# A minibinder for a SUI1 homolog, mutation by mutation

Our target is a homolog of the protein translation factor SUI1.

Here is its sequence: MADICTICGLPRDICTCGAMSKEEQKIIIYTQIGRFKKKITIISGLDPKQVDLRDLQKTLKMRLACGGTVKKDEIWLQGEHKEKVRHILVEEGFKKESIEVR

And here is the 93-residue minibinder we start from: DDEFDDFLELLKEYLDSYDKNNDRDADRALERLARQLEKLGFSPRFVANFVTAAVSLLTGGDDEEFVEVLREFPDREQRFRIMDVLFDFLIDD

This is the structural model for those sequences.
Amino acid sequence: MADICTICGLPRDICTCGAMSKEEQKIIIYTQIGRFKKKITIISGLDPKQVDLRDLQKTLKMRLACGGTVKKDEIWLQGEHKEKVRHILVEEGFKKESIEVR
Amino acid sequence: DDEFDDFLELLKEYLDSYDKNNDRDADRALERLARQLEKLGFSPRFVANFVTAAVSLLTGGDDEEFVEVLREFPDREQRFRIMDVLFDFLIDD
């Protein structure tokens, strides 16, 4: 009995869809306290080979009207925006299940 | 344009003086910043409001007060450049 992957159409014994996507799609959104007790929202787990971080950062800054920068493959945003960032990422095409708000 | 760049440099100088706890240099930087804002066409009232909001932000005050002051800059790109200068200072540790 041939067991076929419903995503890529290959036999499951040679299919790599699960191994590649499950292990590498963990986007974490959390806050940190910066200087002067100011809140910083950080988006980590982004893969710069798959995501244009500069464009995503610009989109987030425009939508949130805040300062921000790209730092070590993370996006750092001024203020407390965890839930808003999650919604924006989903609108930009990120899978809801790959995003964890901490 | 050149006058806005000068303003940003003076803002960075103020932040640096504030970080070093040098009250005399910080006061001088604020005076130069105030003059530069006047050169950009802002009123003395706005200049006082900007300085007050900036100090409040650095002492733990509400960010929304400073955002309201930034609305007086008509160019969106200028507003983001100011926000980025402050953000870089807030995360520079």
């Amino acid at each position: 009995m041939a067991d076929i992957c419903t995503i890529c159409g290959l036999p499951r014994d040679i299919c790599t869809c699960g191994a590649m996507s499950k292990e590498e799609q963990k986007i974490i959104i959390y806050t940190q306290i910066g200087r002067f007790k100011k809140k910083i929202t950080i988006i980590s787990g982004l893969d710069p080979k798959q995501v244009d971080l500069r464009d995503l950062q610009k989109t987030l800054k425009m939508r949130l009207a805040c300062g921000g920068t790209v730092k070590k493959d993370e996006i750092w945003l001024q203020g407390e925006h965890k839930e808003k960032v999650r919604h924006i990422l989903v609108e930009e095409g990120f899978k809801k299940e790959s995003i964890e708000v901490r | 344009d050149d006058e806005f760049d000068d303003f940003l440099e003076l803002l960075k100088e103020y932040l640096d003086s504030y970080d070093k706890n040098n009250d005399r240099d910080a006061d001088r930087a604020l005076e130069r910043l105030a003059r530069q804002l006047e050169k950009l066409g802002f009123s003395p009232r706005f200049v006082a409001n900007f300085v007050t909001a900036a100090v409040s932000l650095l002492t733990g005050g509400d960010d929304e007060e400073f955002v309201e002051v930034l609305r007086e800059f008509p160019d969106r790109e200028q507003r983001f450049r100011i926000m980025d200068v402050l953000f870089d200072f807030l995360i520079d540790d």

The site on the target spans the stretch from Gly34 to Ile40, a helix carrying Lys61 and Met62, the loop from Ala65 to Gly67, and strand residues including Gly68, Thr69, Lys71, Trp76 and Gln78. Our binder meets it mainly with helix 5, helped by helices 1, 3 and 4.

Every structure and binding effect here is a model prediction, so please take none of it as an experimental finding. Mutations are always in the binder, and we compare each variant with the baseline, the best design up to that point.

## 1. M83Y

We begin in helix 5, where Met83 lies against the target's Ala65 and Cys66. The predicted binding verdict on M83Y: greatly worsened. The variant has no reliable bound arrangement. Methionine is slim and flexible, and a rigid ring probably cannot settle so close to this loop. We keep the starting design.

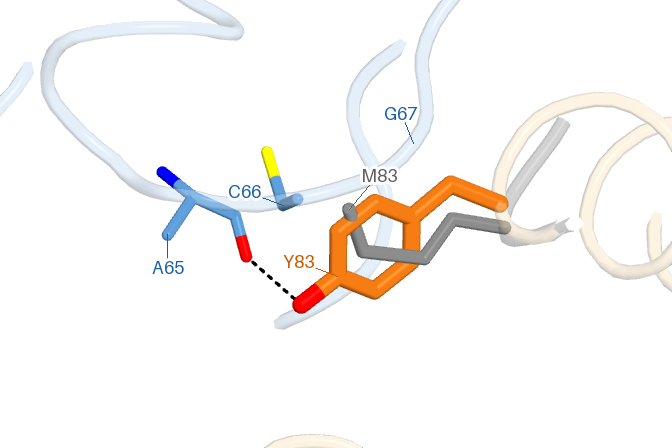
M83Y beside the target's Ala65, Cys66 and Gly67, with the old side chain gray, the new one orange and target residues blue. Only one of the repeated predictions is pictured each time, with dashes for its possible hydrogen bonds; only those that persist from model to model count as bonds in the text.

## 2. G61V and R76F

The binder's Gly61, in a loop, makes a backbone hydrogen bond to the target's Lys38, while Arg76 in helix 5 rests on the target's Met62. When introduced together, G61V and R76F have little effect on predicted binding. Val61 only grazes Lys38, and Phe76 finds no lasting partner. The original contacts seem dispensable, though the baseline stays.

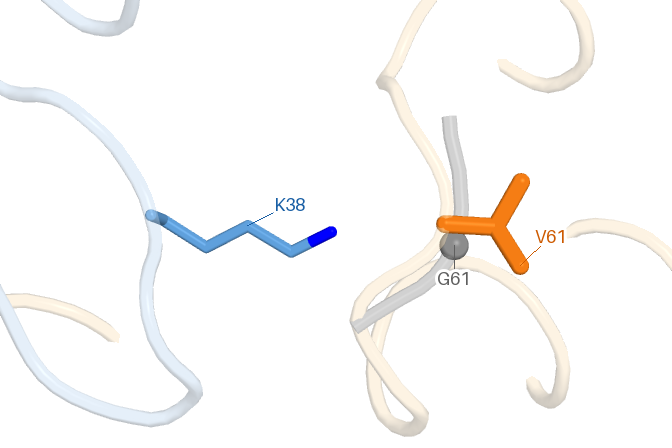
G61V next to the target's Lys38.

## 3. L90I

Leu90, in helix 5, sits against the target's Phe36 and Lys38 and shares a backbone hydrogen bond with Arg35. Against the target, L90I makes for a better predicted binder. Ile90 keeps that bond and the Lys38 contact, and trades Phe36 for Gly34. The two side chains are isomers, so the gain probably comes from shape: branching nearer the backbone may suit this strand. L90I joins the baseline.

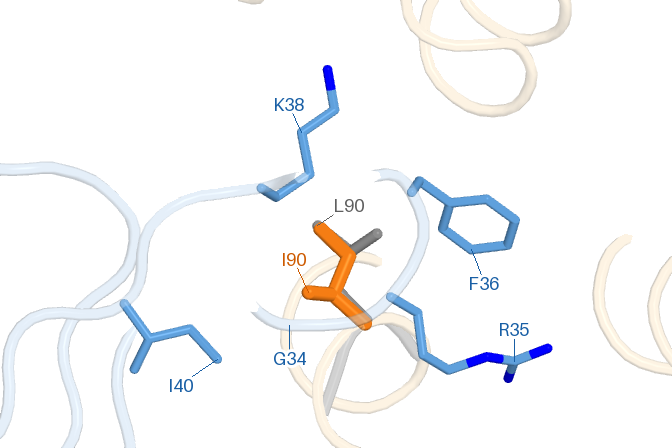
L90I among the target's Gly34, Arg35, Phe36, Lys38 and Ile40.

## 4. M83W and I90L

Now M83W replaces the methionine on the target's Ala65 and Cys66, while I90L reverses the mutation beside Gly34, Arg35 and Lys38. The computed verdict on binding: much worse, with no trustworthy placement on the target. Leucine allowed a bound structure in the starting design, so I suspect the tryptophan, another large ring at position 83. We keep neither.

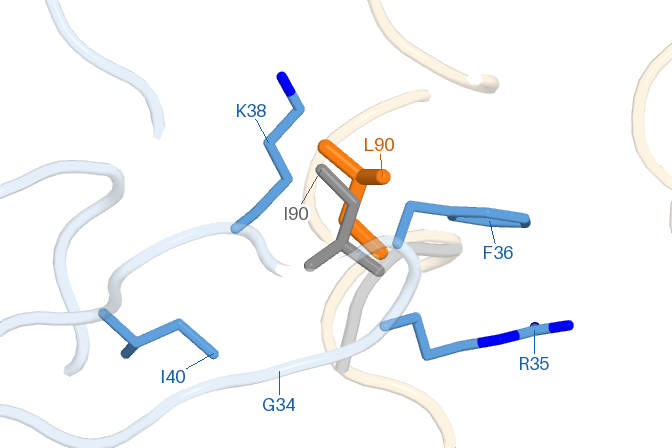
I90L with the target's Gly34, Arg35, Phe36, Lys38 and Ile40.

## 5. D84K and F89W

Both positions lie in helix 5. Asp84 forms a salt bridge with the target's Lys61 and a hydrogen bond to the Gly68 backbone, and Phe89 leans on Arg35 and Phe36. Introducing D84K and F89W is predicted to impair binding severely, and no dependable complex emerges. Lysine facing lysine would turn attraction into repulsion, though the bulkier tryptophan may contribute too. The baseline stands.

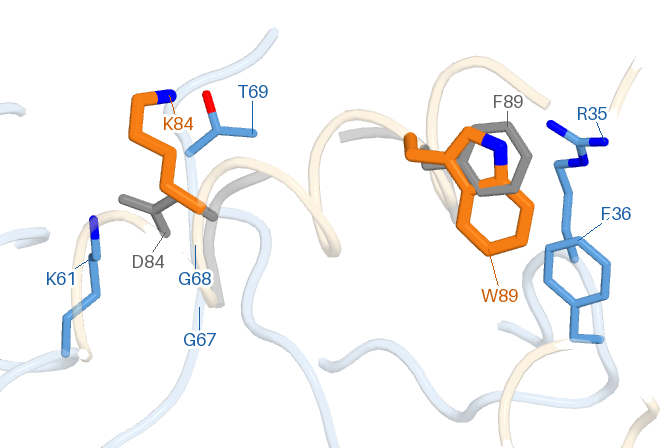
F89W and D84K laid onto the earlier design's pose, near the target's Arg35, Phe36, Lys61 and Gly68.

## 6. D63E and F80Y

Asp63, in helix 4, pairs with the charge of the target's Lys38 and hydrogen-bonds to Gln78. Phe80, in helix 5, covers the target's Lys61, Met62 and Ala65. Together, D63E and F80Y make for a worse predicted binder. Glu63 still touches Lys38 but loses both polar interactions, and Tyr80 gives up Ala65. Each side chain may be a little too long, and we leave both behind.

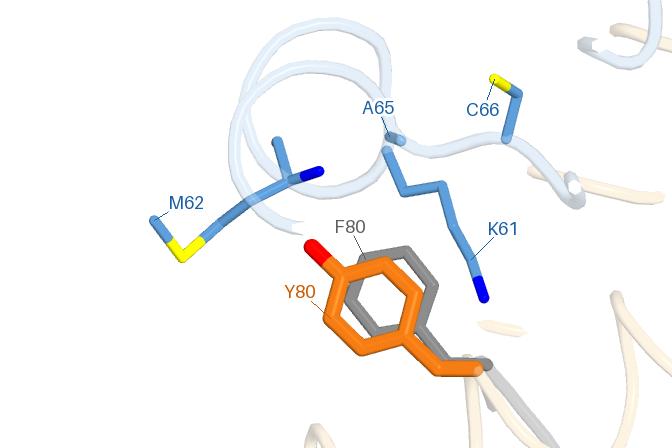
F80Y against the target's Lys61, Met62, Ala65 and Cys66.

## 7. D63F and I90A

D63F removes the acid that engages the target's Lys38 and Gln78, and I90A trims the side chain touching Gly34 and Lys38. The modelled verdict: binding is far worse. With no credible bound structure, we can only infer why. Phenylalanine cannot form a salt bridge, and alanine leaves little to pack, so either could matter. Neither goes forward.

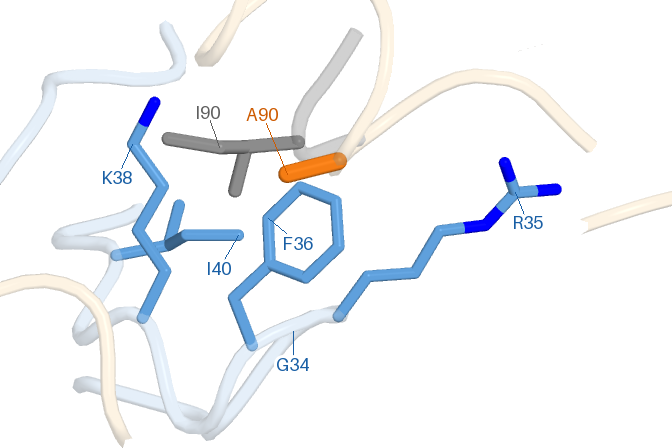
I90A beside the target's Gly34, Arg35, Phe36, Lys38 and Ile40.

## 8. D16V and F87A

Asp16, in helix 1, has no persistent contact with the target. Phe87, in helix 5, reaches across the target's Ile40, Gly67 to Thr69, and Trp76 to Gln78. When introduced into this binder, D16V and F87A greatly improve predicted binding.

Val16 remains off the interface, and Ala87 touches just Gly67 and Gln78. But look at the rest of the binder: Ile90 now reaches the target's Ile40 and Gln78, and Asp19 meets Phe36. Perhaps the ring was propping the surfaces apart, although Val16 could help indirectly. Both mutations enter the baseline.

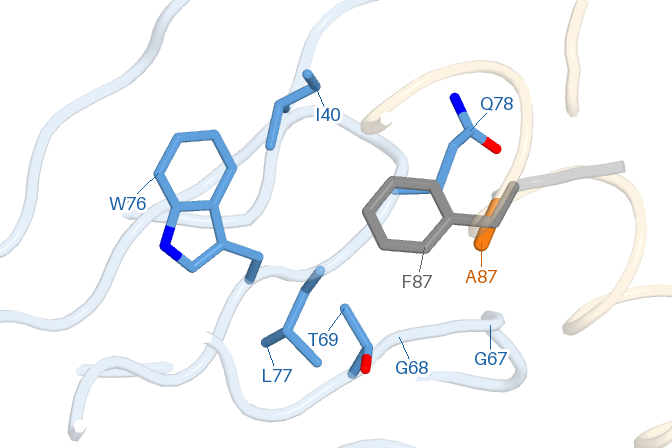
F87A facing the target's Ile40, Gly67, Gly68, Thr69, Trp76 and Gln78.

## 9. D84E

We return to Asp84, which links the target's Lys61 and the Gly68 backbone. Against the target, D84E makes for a much worse binder in the prediction. The salt bridge survives, but the backbone hydrogen bond goes. Elsewhere, the binder's Asp63 loses Gln78, Phe80 loses the target's Lys61, and Met83 loses Ala65. One extra methylene apparently shifts the whole fit, so charge alone is insufficient. Asp84 stays.

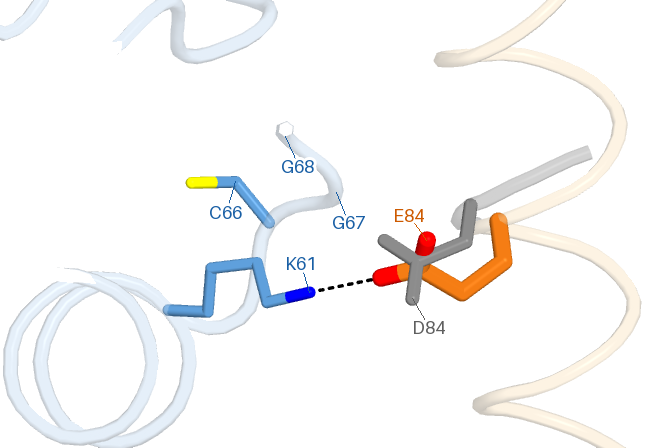
D84E near the target's Lys61, Cys66, Gly67 and Gly68.

## 10. D92Y

In the binder's tail, Asp92 holds the target's Arg35 through a salt bridge and a backbone hydrogen bond. The predicted binding verdict on D92Y: roughly steady. Tyr92 lies against Thr69 and Lys71 instead. The new packing may offset the lost bonds, or this end may simply matter little. Our baseline is unchanged.

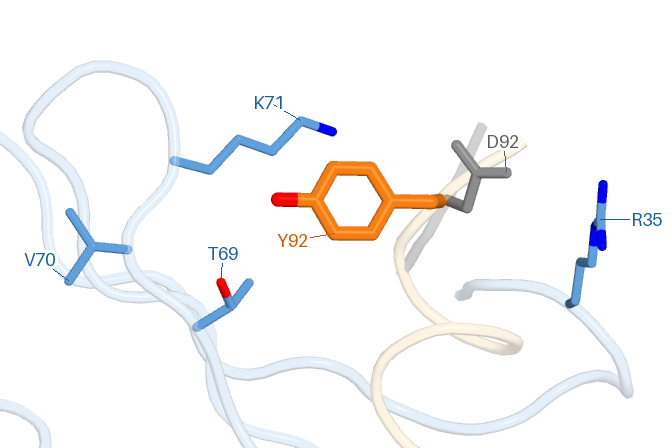
D92Y with the target's Arg35, Thr69, Val70 and Lys71.

## 11. L57I and D63S

Leu57, in helix 3, meets the target's Lys38 through packing and a backbone hydrogen bond, and Asp63 engages Lys38 and Gln78. Introducing L57I and D63S impairs modelled binding. Ile57 retains only the backbone bond, Ser63 keeps Gln78 without the salt bridge, and the binder's Phe89 slips off Arg35. Both mutations loosen the hold on Lys38, which plausibly explains the decline. We discard the pair.

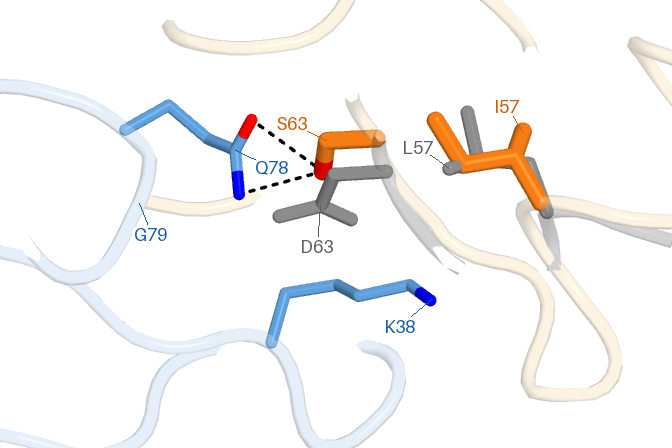
D63S and L57I around the target's Lys38, Gln78 and Gly79.

## 12. D84E and D92N

Here D84E lengthens the acid at the target's Lys61 and Gly68, while D92N neutralizes the one at Arg35. The pair makes for a far worse predicted binder. Glu84 again keeps its salt bridge and misses Gly68, neighboring contacts fall away, and Asn92 merely brushes Arg35 and Lys71. Since D84E did comparable damage alone, it is probably the main cause. The baseline holds.

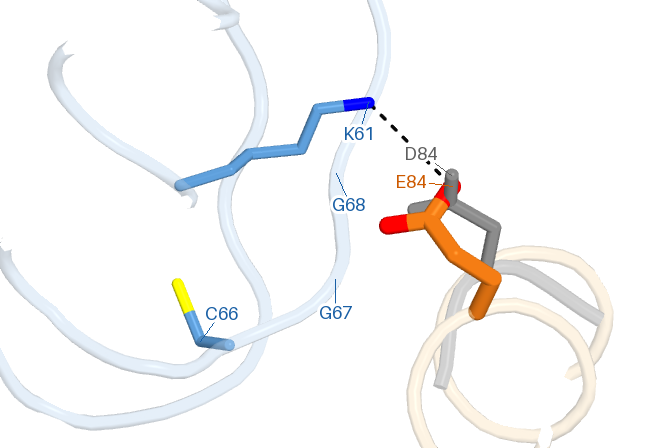
D84E beside the target's Lys61, Cys66, Gly67 and Gly68.

## 13. R76L and D92P

Arg76 touches the target's Met62, and Asp92 bonds to Arg35. The computed verdict on R76L with D92P: binding is about the same. Leu76 still reaches Met62. Pro92 lies on the target's Trp76 and makes a backbone hydrogen bond to Lys71, while the binder's Ala87 leaves Gln78. Both positions again look tolerant, but we carry neither mutation forward.

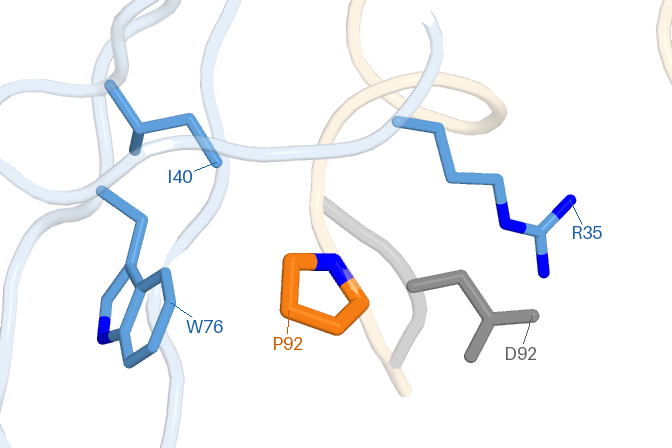
D92P near the target's Arg35, Ile40 and Trp76.

## 14. Y18M and I91S

Tyr18, in helix 1, rests on the target's Phe36, and Ile91, in helix 5, covers Ile40, Thr69 and Trp76. When introduced together, Y18M and I91S impair predicted binding. Met18 keeps Phe36. Ser91 loses Thr69 but gains hydrogen bonds to Lys71, and the binder's Ala87 shifts from Gln78 toward Gly68. Those exposed bonds may not repay the loss of hydrophobic bulk at 91 or the ring at 18. We retain the baseline.

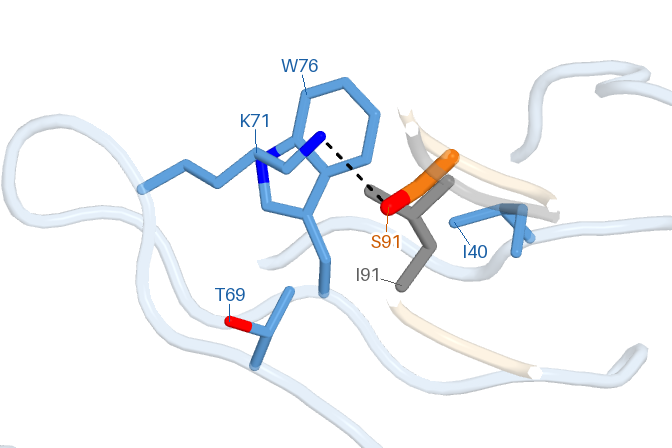
I91S among the target's Ile40, Thr69, Lys71 and Trp76.

## 15. L15Y and L58Y

Leu15 in helix 1 and Leu58 in helix 3 both contact the target's Phe36. Against the target, L15Y and L58Y make for a much worse modelled binder. Tyr58 stays on Phe36, but Tyr15 loses it. The binder's Ala87 and Ile90 leave Gln78 and Phe89 leaves Arg35, although Asp92 gains a backbone bond to Lys71. The added rings probably crowd the space around Phe36, and the leucines remain.

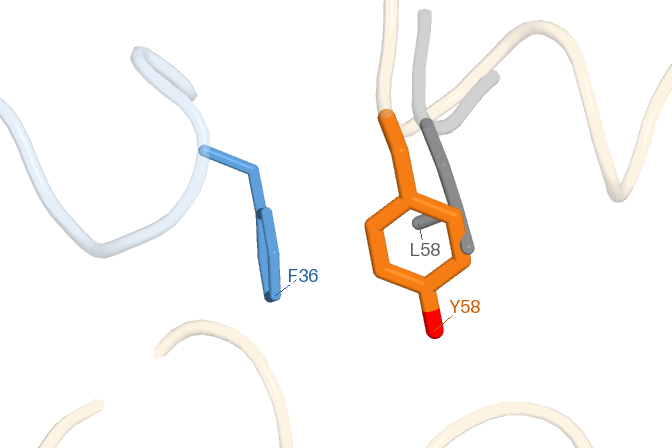
L58Y against the target's Phe36.

## 16. L57I and I91H

L57I alters the leucine on the target's Lys38, and I91H replaces the isoleucine on Ile40, Thr69 and Trp76. The predicted binding verdict: sharply worsened, with no convincing complex. Ile57 allowed a bound structure earlier, so a polar ring on this largely hydrophobic patch is my likelier suspect, though unproven. We keep neither.

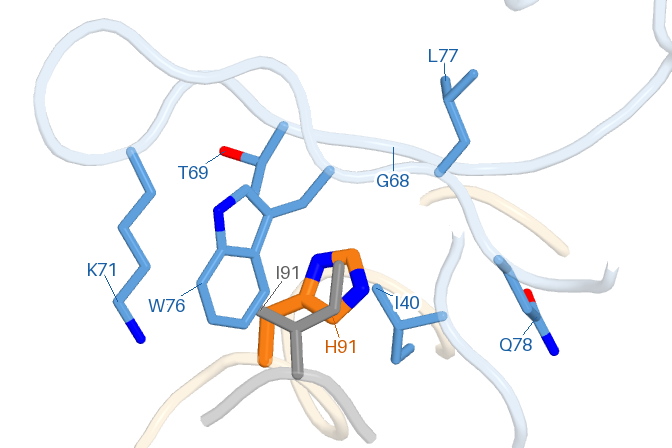
I91H near the target's Ile40, Thr69, Lys71, Trp76 and Gln78.

## 17. L57Y and F89Y

Leu57 lies along the target's Lys38, and Phe89 against Arg35 and Phe36. When introduced into this binder, L57Y and F89Y improve predicted binding. Tyr57 preserves the Lys38 contacts and extends to Gln78, packing and hydrogen-bonding there, while the binder's Ala87 lets go of Gln78. Tyr89 keeps its packing and adds a hydrogen bond to Arg35. Tyrosine seems to suit both spots by offering a nonpolar face with a polar tip, though we cannot divide the credit. Both join the baseline.

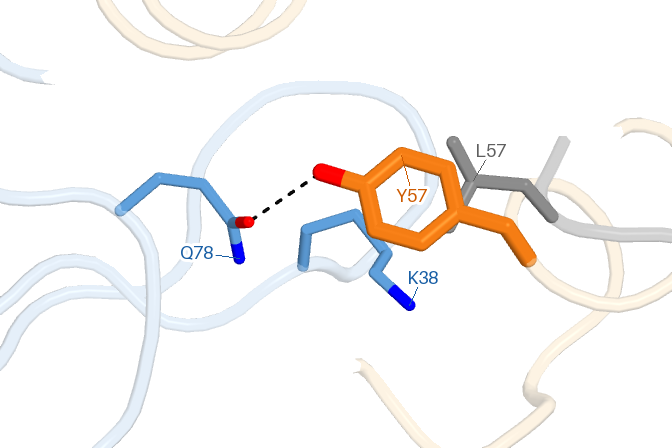
L57Y beside the target's Lys38 and Gln78.

## What this target wants

That variant is our best overall. It carries D16V, L57Y, F87A, F89Y and L90I, and is predicted to bind far better than the start, with a confidently modelled interface.

Its sequence is: DDEFDDFLELLKEYLVSYDKNNDRDADRALERLARQLEKLGFSPRFVANFVTAAVSYLTGGDDEEFVEVLREFPDREQRFRIMDVLADYIIDD

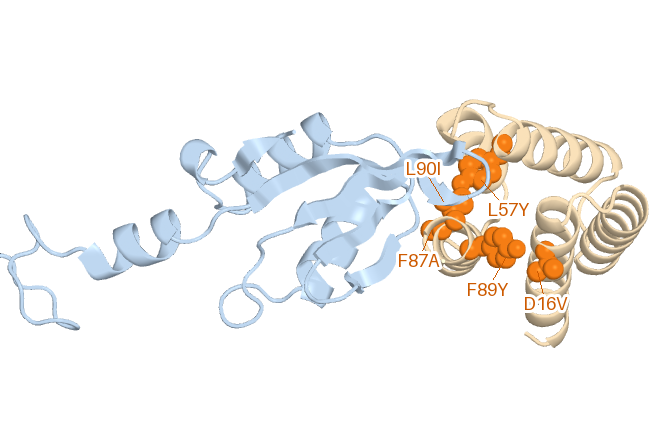
The final complex, with the target pale blue, the binder pale orange and side chains that differ from the start as orange spheres.

Along binder helix 5, the predictions favor a close fit: Phe80 over the target's Met62, flexible Met83 on Ala65 and Cys66, and short, acidic Asp84 reaching both Lys61 and the Gly68 backbone. They favor a small residue at 87, introduced alongside Val16, and branched hydrophobic Ile90 and Ile91 over the target's Ile40.

Around the target's Lys38 and Gln78, they favor the binder's Asp63 and Tyr57. Around its Arg35 and Phe36, they favor Tyr89, with Leu15, Tyr18 and Leu58 left in place. Binder positions 61, 76 and 92 appear more forgiving.

The clearest predicted things to avoid are a large ring at 83 and a longer acid at 84. Paired mutations also warn against a positive charge at 84, replacing Asp63, polar residues at 91 and extra bulk around the target's Phe36. In these models, the target rewards side chains of the right length and shape, even when that means a smaller one.